The target was small nuclear ribonucleoprotein E from Platyhelminthes, or possibly one domain of it: MIRRAFSHITRIDFHSVYRVYQSKARVQIWLYEQTNLRIEGIIIGFDEYMNLVLGDACERHMKSGAKRPLGRILLKGETITLVQAC

The starting binder was a 120-residue nanobody, numbered here sequentially along its chain: QVQLVESGGGLVQAGGSLRLSCAASGFTFSEYIMGWYRQAPGKQRELVAAITGRGRTIYADFVEGRFTISRGNAKNTVYLQMNSLSVEDTAVYYCATSPFIPPAEDWDYWGQGTQVTVSS

Here is the predicted structure of the unmutated complex.
């Protein structure tokens, strides 16, 4: 559920991405139709289509908690369901 | 060859207004994000405002509603309307472009800058 009682970031707009980008906070990215894997990283670039460039990125496997480093990646906005500050 | 040419800077009294322009060439203007940065002597370059190809805008907190970024895609030009200027706005103002909004040092192309000086 994207929104229930409270939410930090769900499906976000361009201005909200800018605020997260400014904060340099590490984020967890929820992927479309994927419940077992999320991407973590720091937003170091973005555009109006919510495509994100992430630095220090990793895969986070939700069941095991395992982390697999990815370095710098581009995530297409169409694959992103939610962006949540860690 | 990408070129960004700023104009419209100058000397203005506190409380006054200036309109900066940045003429762009050498790329598909409507597909790029345009930004205005400023740098005062001895300070780091800081974002003032940015505008996307579809017209979405962001502003630095210090702008406080005083500046407006806009773009004329038919003229390949981005503008910065600066109102209620104060001495703290004195800086060289730079136009920049990139397909994404990156950290300050990572914008793809920069103009030469135009000086804005606000006197009290």
């Amino acid at each position: 559920m994207i929104r229930r009682a409270f939410s930090h970031i769900t499906r976000i707009d361009f201005h909200s991405v800018y605020r997260v980008y400014q904060s340099k906070a590490r984020v967890q990215i929820w992927l479309y139709e994927q419940t077992n894997l999320r991407i973590e990283g720091i937003i170091i670039g973005f555009d109006e289509y919510m495509n994100l460039v992430l630095g220090d990125a990793c895969e986070r496997h939700m069941k095991s908690g395992a982390k697999r480093p990815l370095g710098r990646i581009l995530l297409k906005g169409e694959t992103i369901t939610l962006v949540q500050a860690c | 060859q990408v070129q960004l040419v700023e104009s419209g800077g100058g000397l203005v009294q506190a409380g006054g207004s200036l309109r900066l322009s940045c003429a762009a060439s050498g790329f598909t203007f409507s597909e790029y994000i345009m930004g205005w940065y400023r740098q005062a002597p001895g300070k780091q370059r800081e974002l003032v405002a940015a505008i996307t190809g579809r017209g979405r805008t962001i502003y630095a907190d210090f702008v406080e509603g005083r500046f407006t970024i806009s773009r004329g895609n038919a003229k390949n030009t981005v503008y910065l309307q600066m109102n209620s200027l104060s001495v703290e706005d004195t800086a060289v103002y730079y136009c920049a472009t990139s397909p994404f909004i990156p950290p300050a040092e990572d914008w793809d192309y920069w103009g030469q800058g135009t000086q804005v000086t606000v006197s009290s």

The site comprised target Phe14, His15, Tyr18 and Tyr21 on a helical surface, Ile44 to Asp47, Val53 and Leu74 on strands, and Glu48 and Tyr49 in a loop. The binder's CDR2 lay against the helical surface and the loop, and its CDR3 mainly against the strands. All structures and outcomes below were computed rather than measured, and real binding may differ.

With histidine in place of Thr52 and phenylalanine in place of Ile58, both in the binder's CDR2, predicted affinity fell sharply. Thr52 had packed against target Phe14 and Glu48 and hydrogen-bonded to the latter, while Ile58 had rested on target Phe14 and Tyr18. The variant could not be placed reliably. Two new rings may have crowded this surface, but their effects could not be separated.

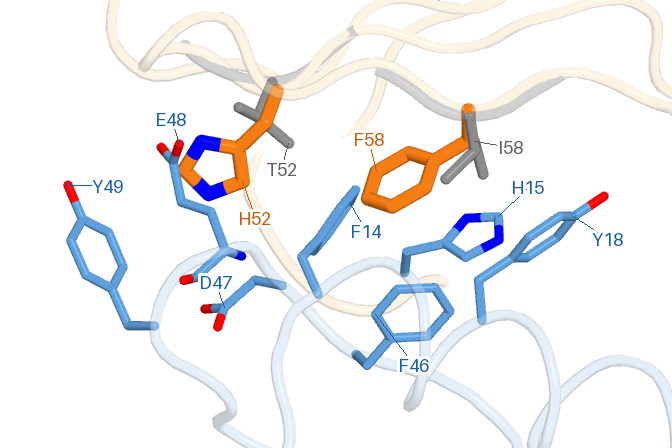
Histidine at 52 and phenylalanine at 58, overlaid on the parent's pose near target Phe14, Tyr18 and Glu48, with old side chains gray, new ones orange and target residues blue. Each close-up shows one of several predicted models, with close polar atoms joined by dashes; the text goes by what most predictions agree on, which may be fewer bonds.

Lysine in place of Ile58 made predicted binding far worse. No dependable pose emerged for the variant. Isoleucine had offered a branched hydrocarbon surface to the rings of target Phe14 and Tyr18, and a flexible, charged side chain was probably a poor substitute there.

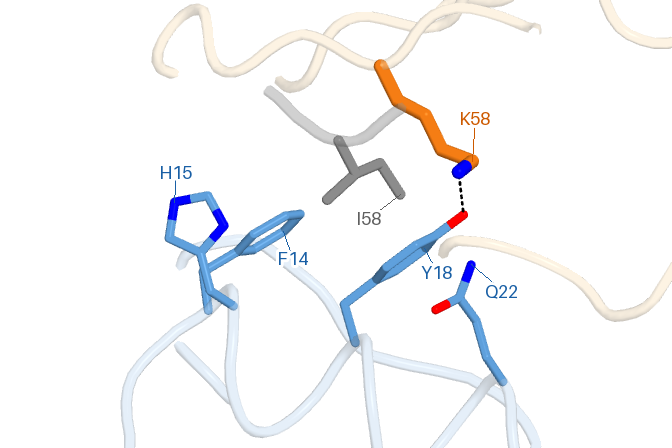
Lysine in place of Ile58, near target Phe14, His15, Tyr18 and Gln22.

When valine was put in place of Ile101 in CDR3, expected binding dropped steeply. Ile101 had packed against target Phe14 and Phe46, and its backbone had hydrogen-bonded to that of Phe46. Valine is only one carbon smaller, yet the variant's placement became uncertain, suggesting that this packing needed the reach of isoleucine.

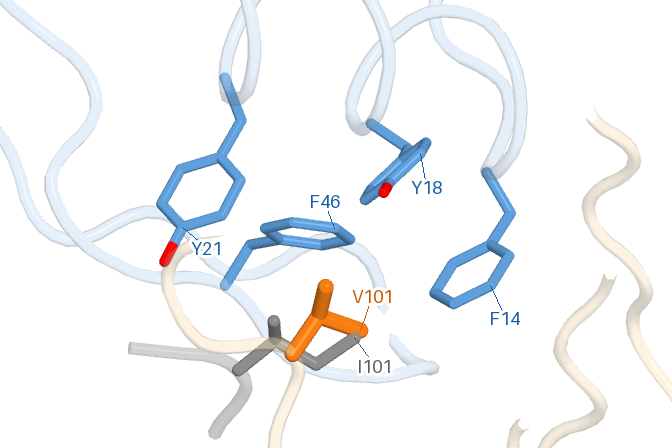
Valine in place of Ile101, near target Phe14, Tyr18, Tyr21 and Phe46.

With glycine in place of Ile101, the modelled grip on the target loosened greatly. The complex had no well-defined arrangement. Glycine can still form backbone hydrogen bonds, but it removed the hydrophobic side chain that had met target Phe14 and Phe46, and probably made the loop more flexible.

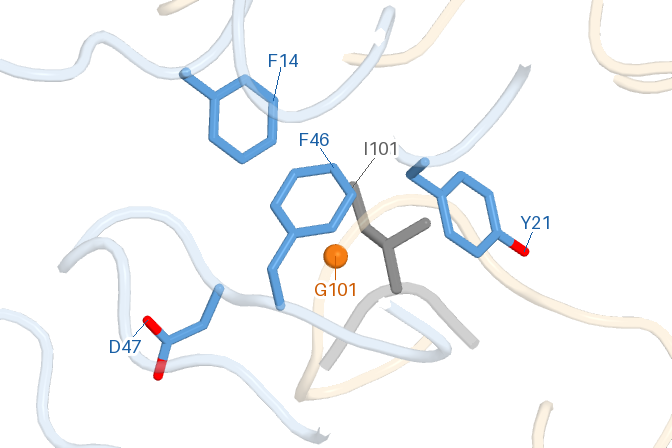
Glycine in place of Ile101, near target Phe14, Tyr21, Phe46 and Asp47.

Predicted affinity rose for the variant with threonine in place of Pro99, which became the parent. Both residues only grazed target Asp47, so direct contacts did not explain the gain. Removing the proline ring may have let the neighbouring CDR3 residues settle more comfortably.

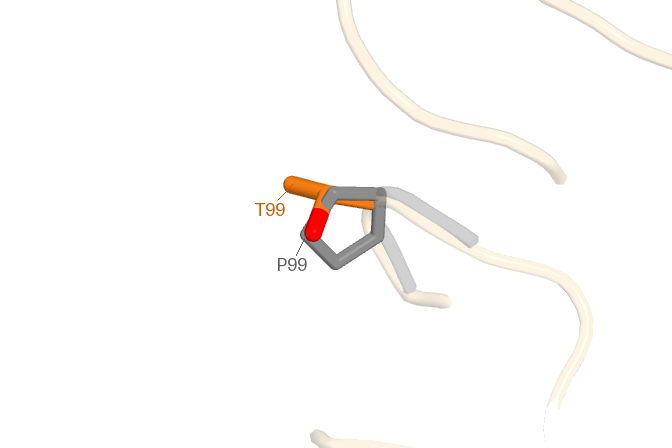
Threonine in place of Pro99, with no target residue near enough to be drawn.

On the Thr99 parent, lysine in place of Ile58 worsened predicted binding severely. Packing against target Phe14 and Tyr18 again gave way to an uncertain pose. The gain in CDR3 apparently could not offset a charge at this aromatic patch.

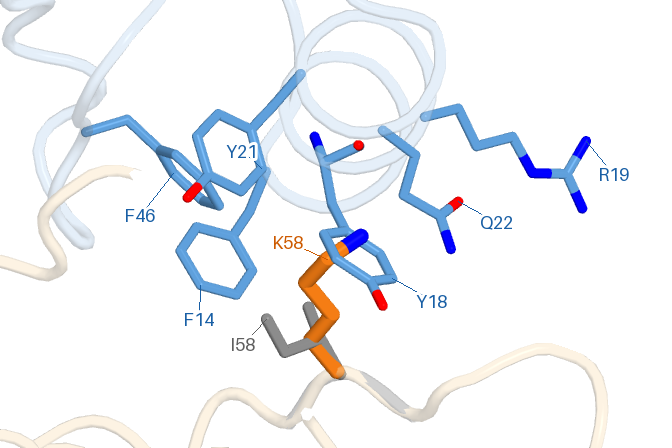
Lysine in place of Ile58, overlaid on the parent's pose near target Phe14, Tyr18 and Arg19.

When alanine was put in place of Pro102 and histidine in place of Asp106, expected binding went up, and both changes were carried forward. Ala102 kept the backbone hydrogen bond to target Tyr21, and position 106 made no stable contact with the target before or after. Nearby, binder Phe100 gained packing against target Val53 and binder Pro103 against target Tyr21, while binder Ile101 lost target Phe14. CDR3 seemed to have reseated itself, although neither change could be credited alone.

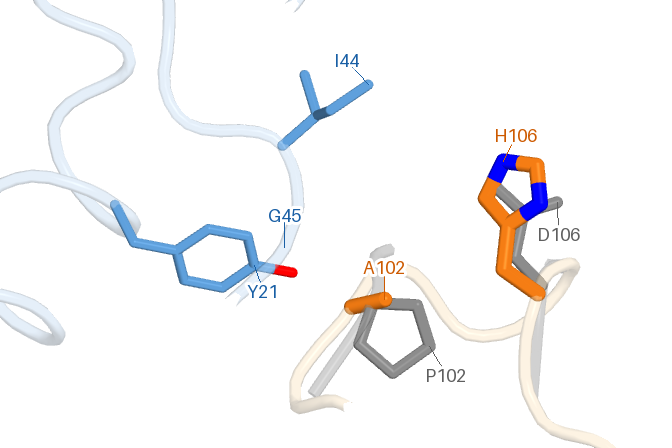
Alanine at 102 and histidine at 106, shown with target Tyr21, Ile44 and Gly45.

With asparagine in place of Thr99 and histidine in place of Phe100, the modelled grip loosened. Position 99 still only brushed target Asp47. Phe100 had covered target Phe46, Asp47, Val53 and Leu74, whereas histidine reached just Gly45 and Asp47. The smaller, more polar ring's loss of hydrophobic packing was a plausible cause, though the asparagine may have contributed.

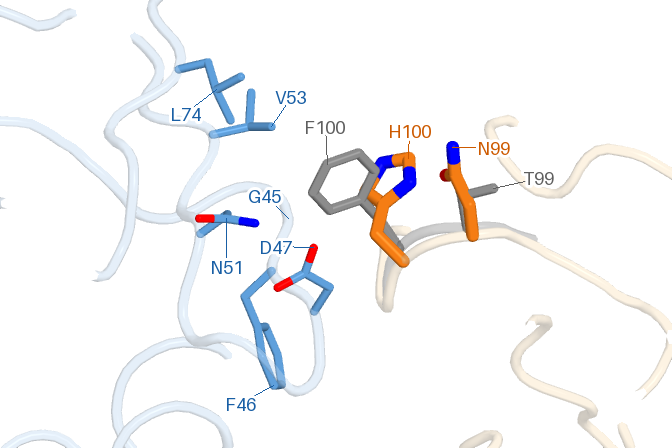
Asparagine at 99 and histidine at 100, shown with target Phe46, Asp47, Val53 and Leu74.

For lysine in place of Ile58, now on the parent carrying Ala102 and His106, predicted affinity fell sharply. Once more the binder found no reliable position without the isoleucine against target Phe14 and Tyr18. The same result on three parents pointed to a local mismatch, perhaps aggravated by the positive charge of nearby target Arg19.

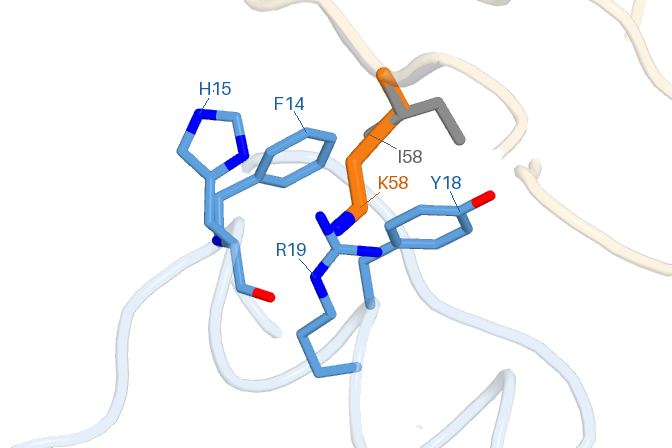
Lysine in place of Ile58, overlaid on the parent's pose near target Phe14, His15, Tyr18 and Arg19.

Threonine in place of Ile58 made predicted binding much worse. Threonine still touched target Phe14 and Tyr18, and binder Ile101 regained target Phe14, but a salt bridge between binder Asp61 and target Arg19 was lost. Threonine is branched like isoleucine but smaller and polar, so this result and those for lysine suggested that the patch needed a substantial nonpolar partner.

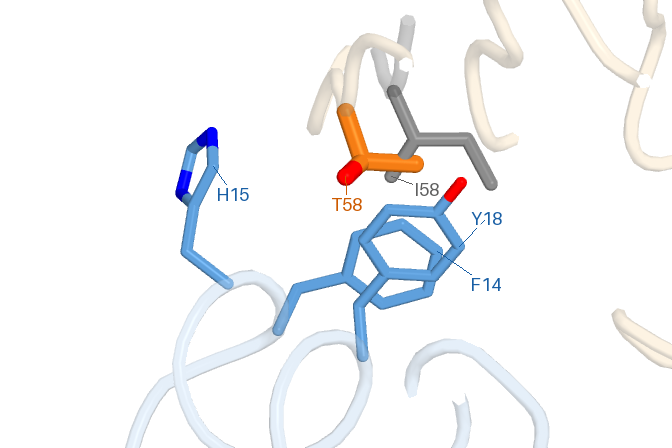
Threonine in place of Ile58, near target Phe14, His15 and Tyr18.

When histidines were put in place of both Thr52 and Arg54, expected binding dropped steeply. In the parent, Thr52 and the backbone of Arg54 had hydrogen-bonded to target Glu48, and Arg54 had lain against target Glu48 and Tyr49. The variant gave no trustworthy pose. Both variants containing His52 had now fared badly, hinting at limited room there, but that change was never tested alone.

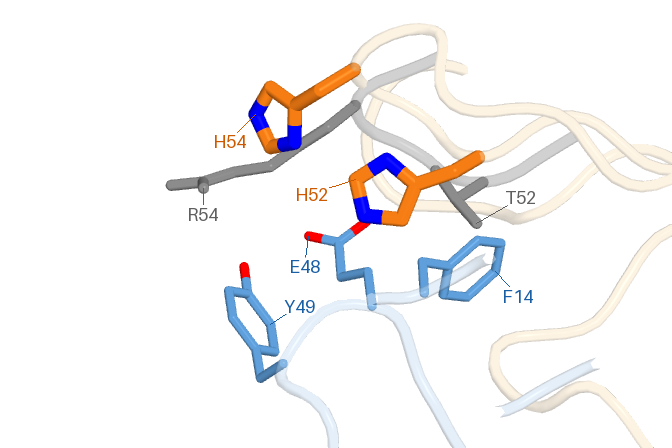
Histidines at 52 and 54, near target Phe14, Glu48 and Tyr49.

With threonine in place of Tyr59 and phenylalanine in place of Ile101, the modelled grip weakened. Position 59 lost its faint contact with target Tyr18. Phe101 kept this parent's packing against target Tyr21 and Phe46, retained the backbone hydrogen bond and added target Tyr18. The extra contact brought no net benefit: the ring may have fitted poorly, or the loss of Tyr59 may have mattered.

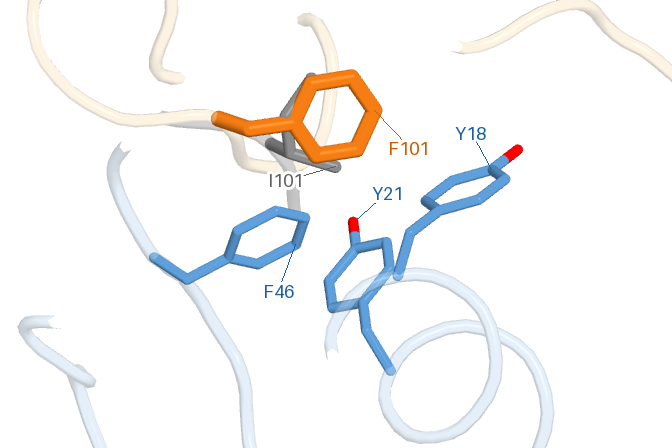
Phenylalanine in place of Ile101, near target Tyr18, Tyr21 and Phe46.

Predicted affinity stayed about the same with isoleucine in place of Arg56, and the parent was retained. Either side chain packed against target Phe14, and binder Ile101 gained contact with target Tyr18. This CDR2 position seemed to supply nonpolar surface, which arginine's aliphatic stem can also offer, with little need for the charge.

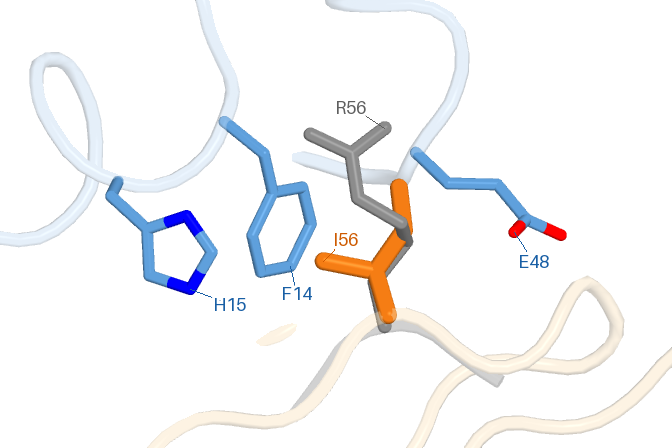
Isoleucine in place of Arg56, near target Phe14, His15 and Glu48.

Arginine in place of Trp107 worsened predicted binding greatly. Neither residue touched the target consistently, but contacts shifted elsewhere. Binder Asp61 lost its salt bridge to target Arg19, while binder Ile33, Tyr59 and Ile101 gained contacts with target Asp47, Tyr18 and Phe14, respectively. The tryptophan may have supported the shape of CDR3 from within the binder, although the contacts did not establish this.

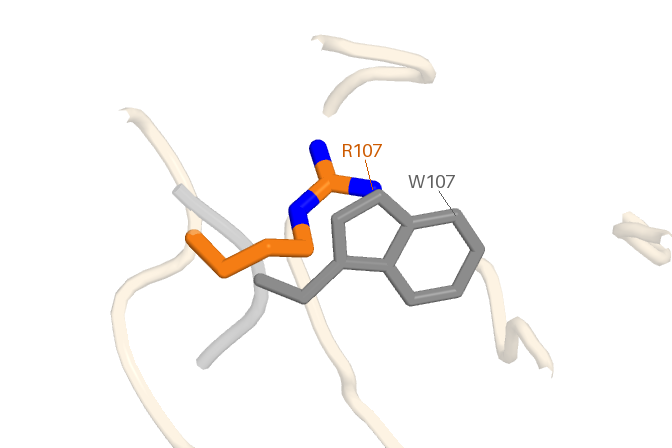
Arginine in place of Trp107, with no target residue near enough to be drawn.

When glutamine was put in place of Ala102, expected binding increased, and this variant became the parent. The backbone hydrogen bond to target Tyr21 gave way to light contacts with target Tyr21, Ile44 and Gly45. In CDR2, binder Gly53 gained a backbone hydrogen bond to target Glu48. The benefit may therefore have come from a small shift across the interface as much as from the glutamine's own contacts.

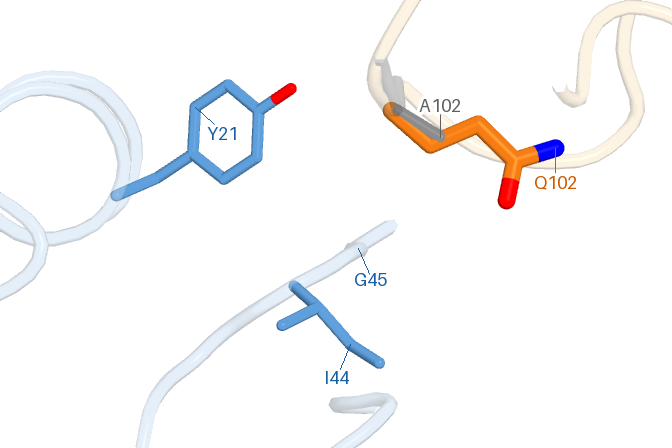
Glutamine in place of Ala102, near target Tyr21, Ile44 and Gly45.

With tryptophan in place of Ile101, the modelled grip slackened greatly. Tryptophan preserved this parent's packing against target Tyr18 and Phe46 and the backbone bond to Phe46, and it also reached target Tyr21. However, binder Gly53 lost its bond to target Glu48. The bulky indole may have displaced the binder, consistent with a space suited to isoleucine's size.

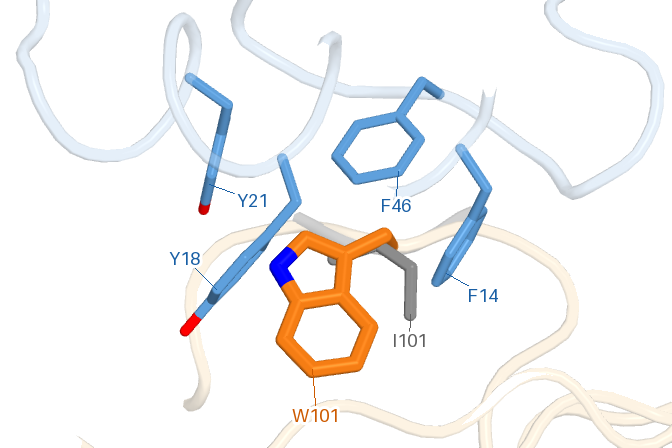
Tryptophan in place of Ile101, near target Phe14, Tyr18, Tyr21 and Phe46.

Predicted affinity was essentially unchanged with tyrosine in place of Phe100, and the change was not kept. Tyrosine maintained the packing against target Phe46, Asp47, Val53 and Leu74 and added target Gly45. Unlike histidine, it retained the six-membered ring, and its hydroxyl appeared to be accommodated without advantage.

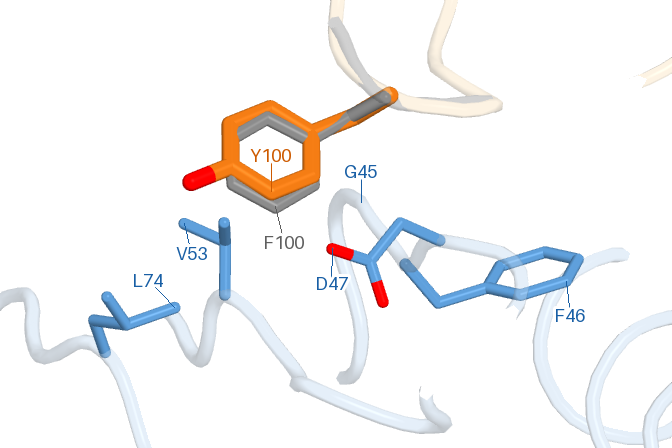
Tyrosine in place of Phe100, near target Gly45, Phe46, Asp47, Val53 and Leu74.

Glycine in place of Arg54 left predicted binding about level, and the parent stood. Packing against target Glu48 and Tyr49 disappeared, as did the bond from binder Gly53, but position 54 kept its own backbone hydrogen bond to target Glu48. Its main chain thus seemed to matter more than its side chain.

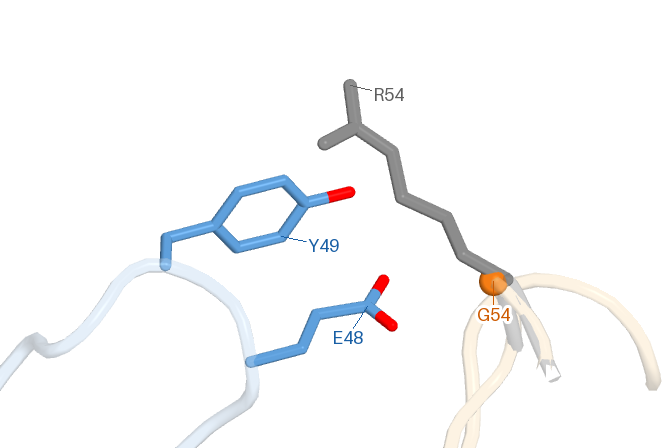
Glycine in place of Arg54, near target Glu48 and Tyr49.

The best design carried threonine in place of Pro99, glutamine in place of Pro102 and histidine in place of Asp106. It had a confidently modelled interface and was predicted to bind far better than the starting nanobody: QVQLVESGGGLVQAGGSLRLSCAASGFTFSEYIMGWYRQAPGKQRELVAAITGRGRTIYADFVEGRFTISRGNAKNTVYLQMNSLSVEDTAVYYCATSTFIQPAEHWDYWGQGTQVTVSS

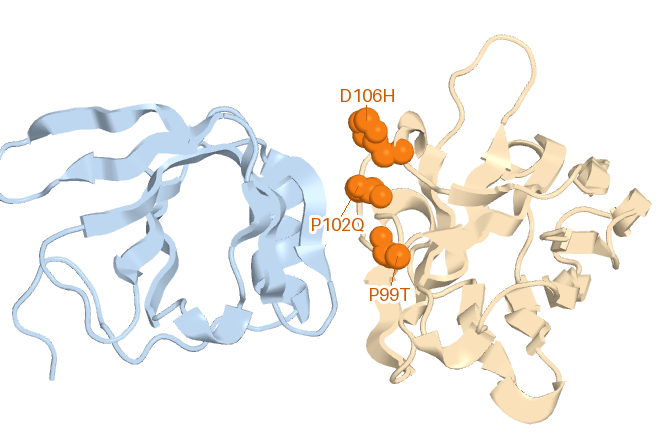
The final complex, with the target pale blue, the binder pale orange and the side chains that differ from the start as orange spheres.

Overall, the predictions favored a binder that met this target's aromatic surface with closely sized hydrophobic side chains. Binder Ile58 suited target Phe14 and Tyr18, where lysine and threonine were very costly. Position 100 favored phenylalanine or tyrosine over target Phe46, Val53 and Leu74. Position 101 favored isoleucine, packed against and backbone-bonded to target Phe46, and every variant with a smaller or larger residue there fared worse. The polar anchor was target Glu48, held by binder Thr52 and the backbones of residues 53 and 54, while the side chains at 54 and 56 each tolerated the replacement tested alone.

The predicted gains all came from CDR3 positions around the hydrophobic pair at 100 and 101, ending with threonine and glutamine where prolines had flanked it. The predictions argued against charge or polarity at 58, resizing 101 and, less certainly, histidine at 52 or 100. They also favored keeping binder Trp107, even though it had no lasting contact with the target.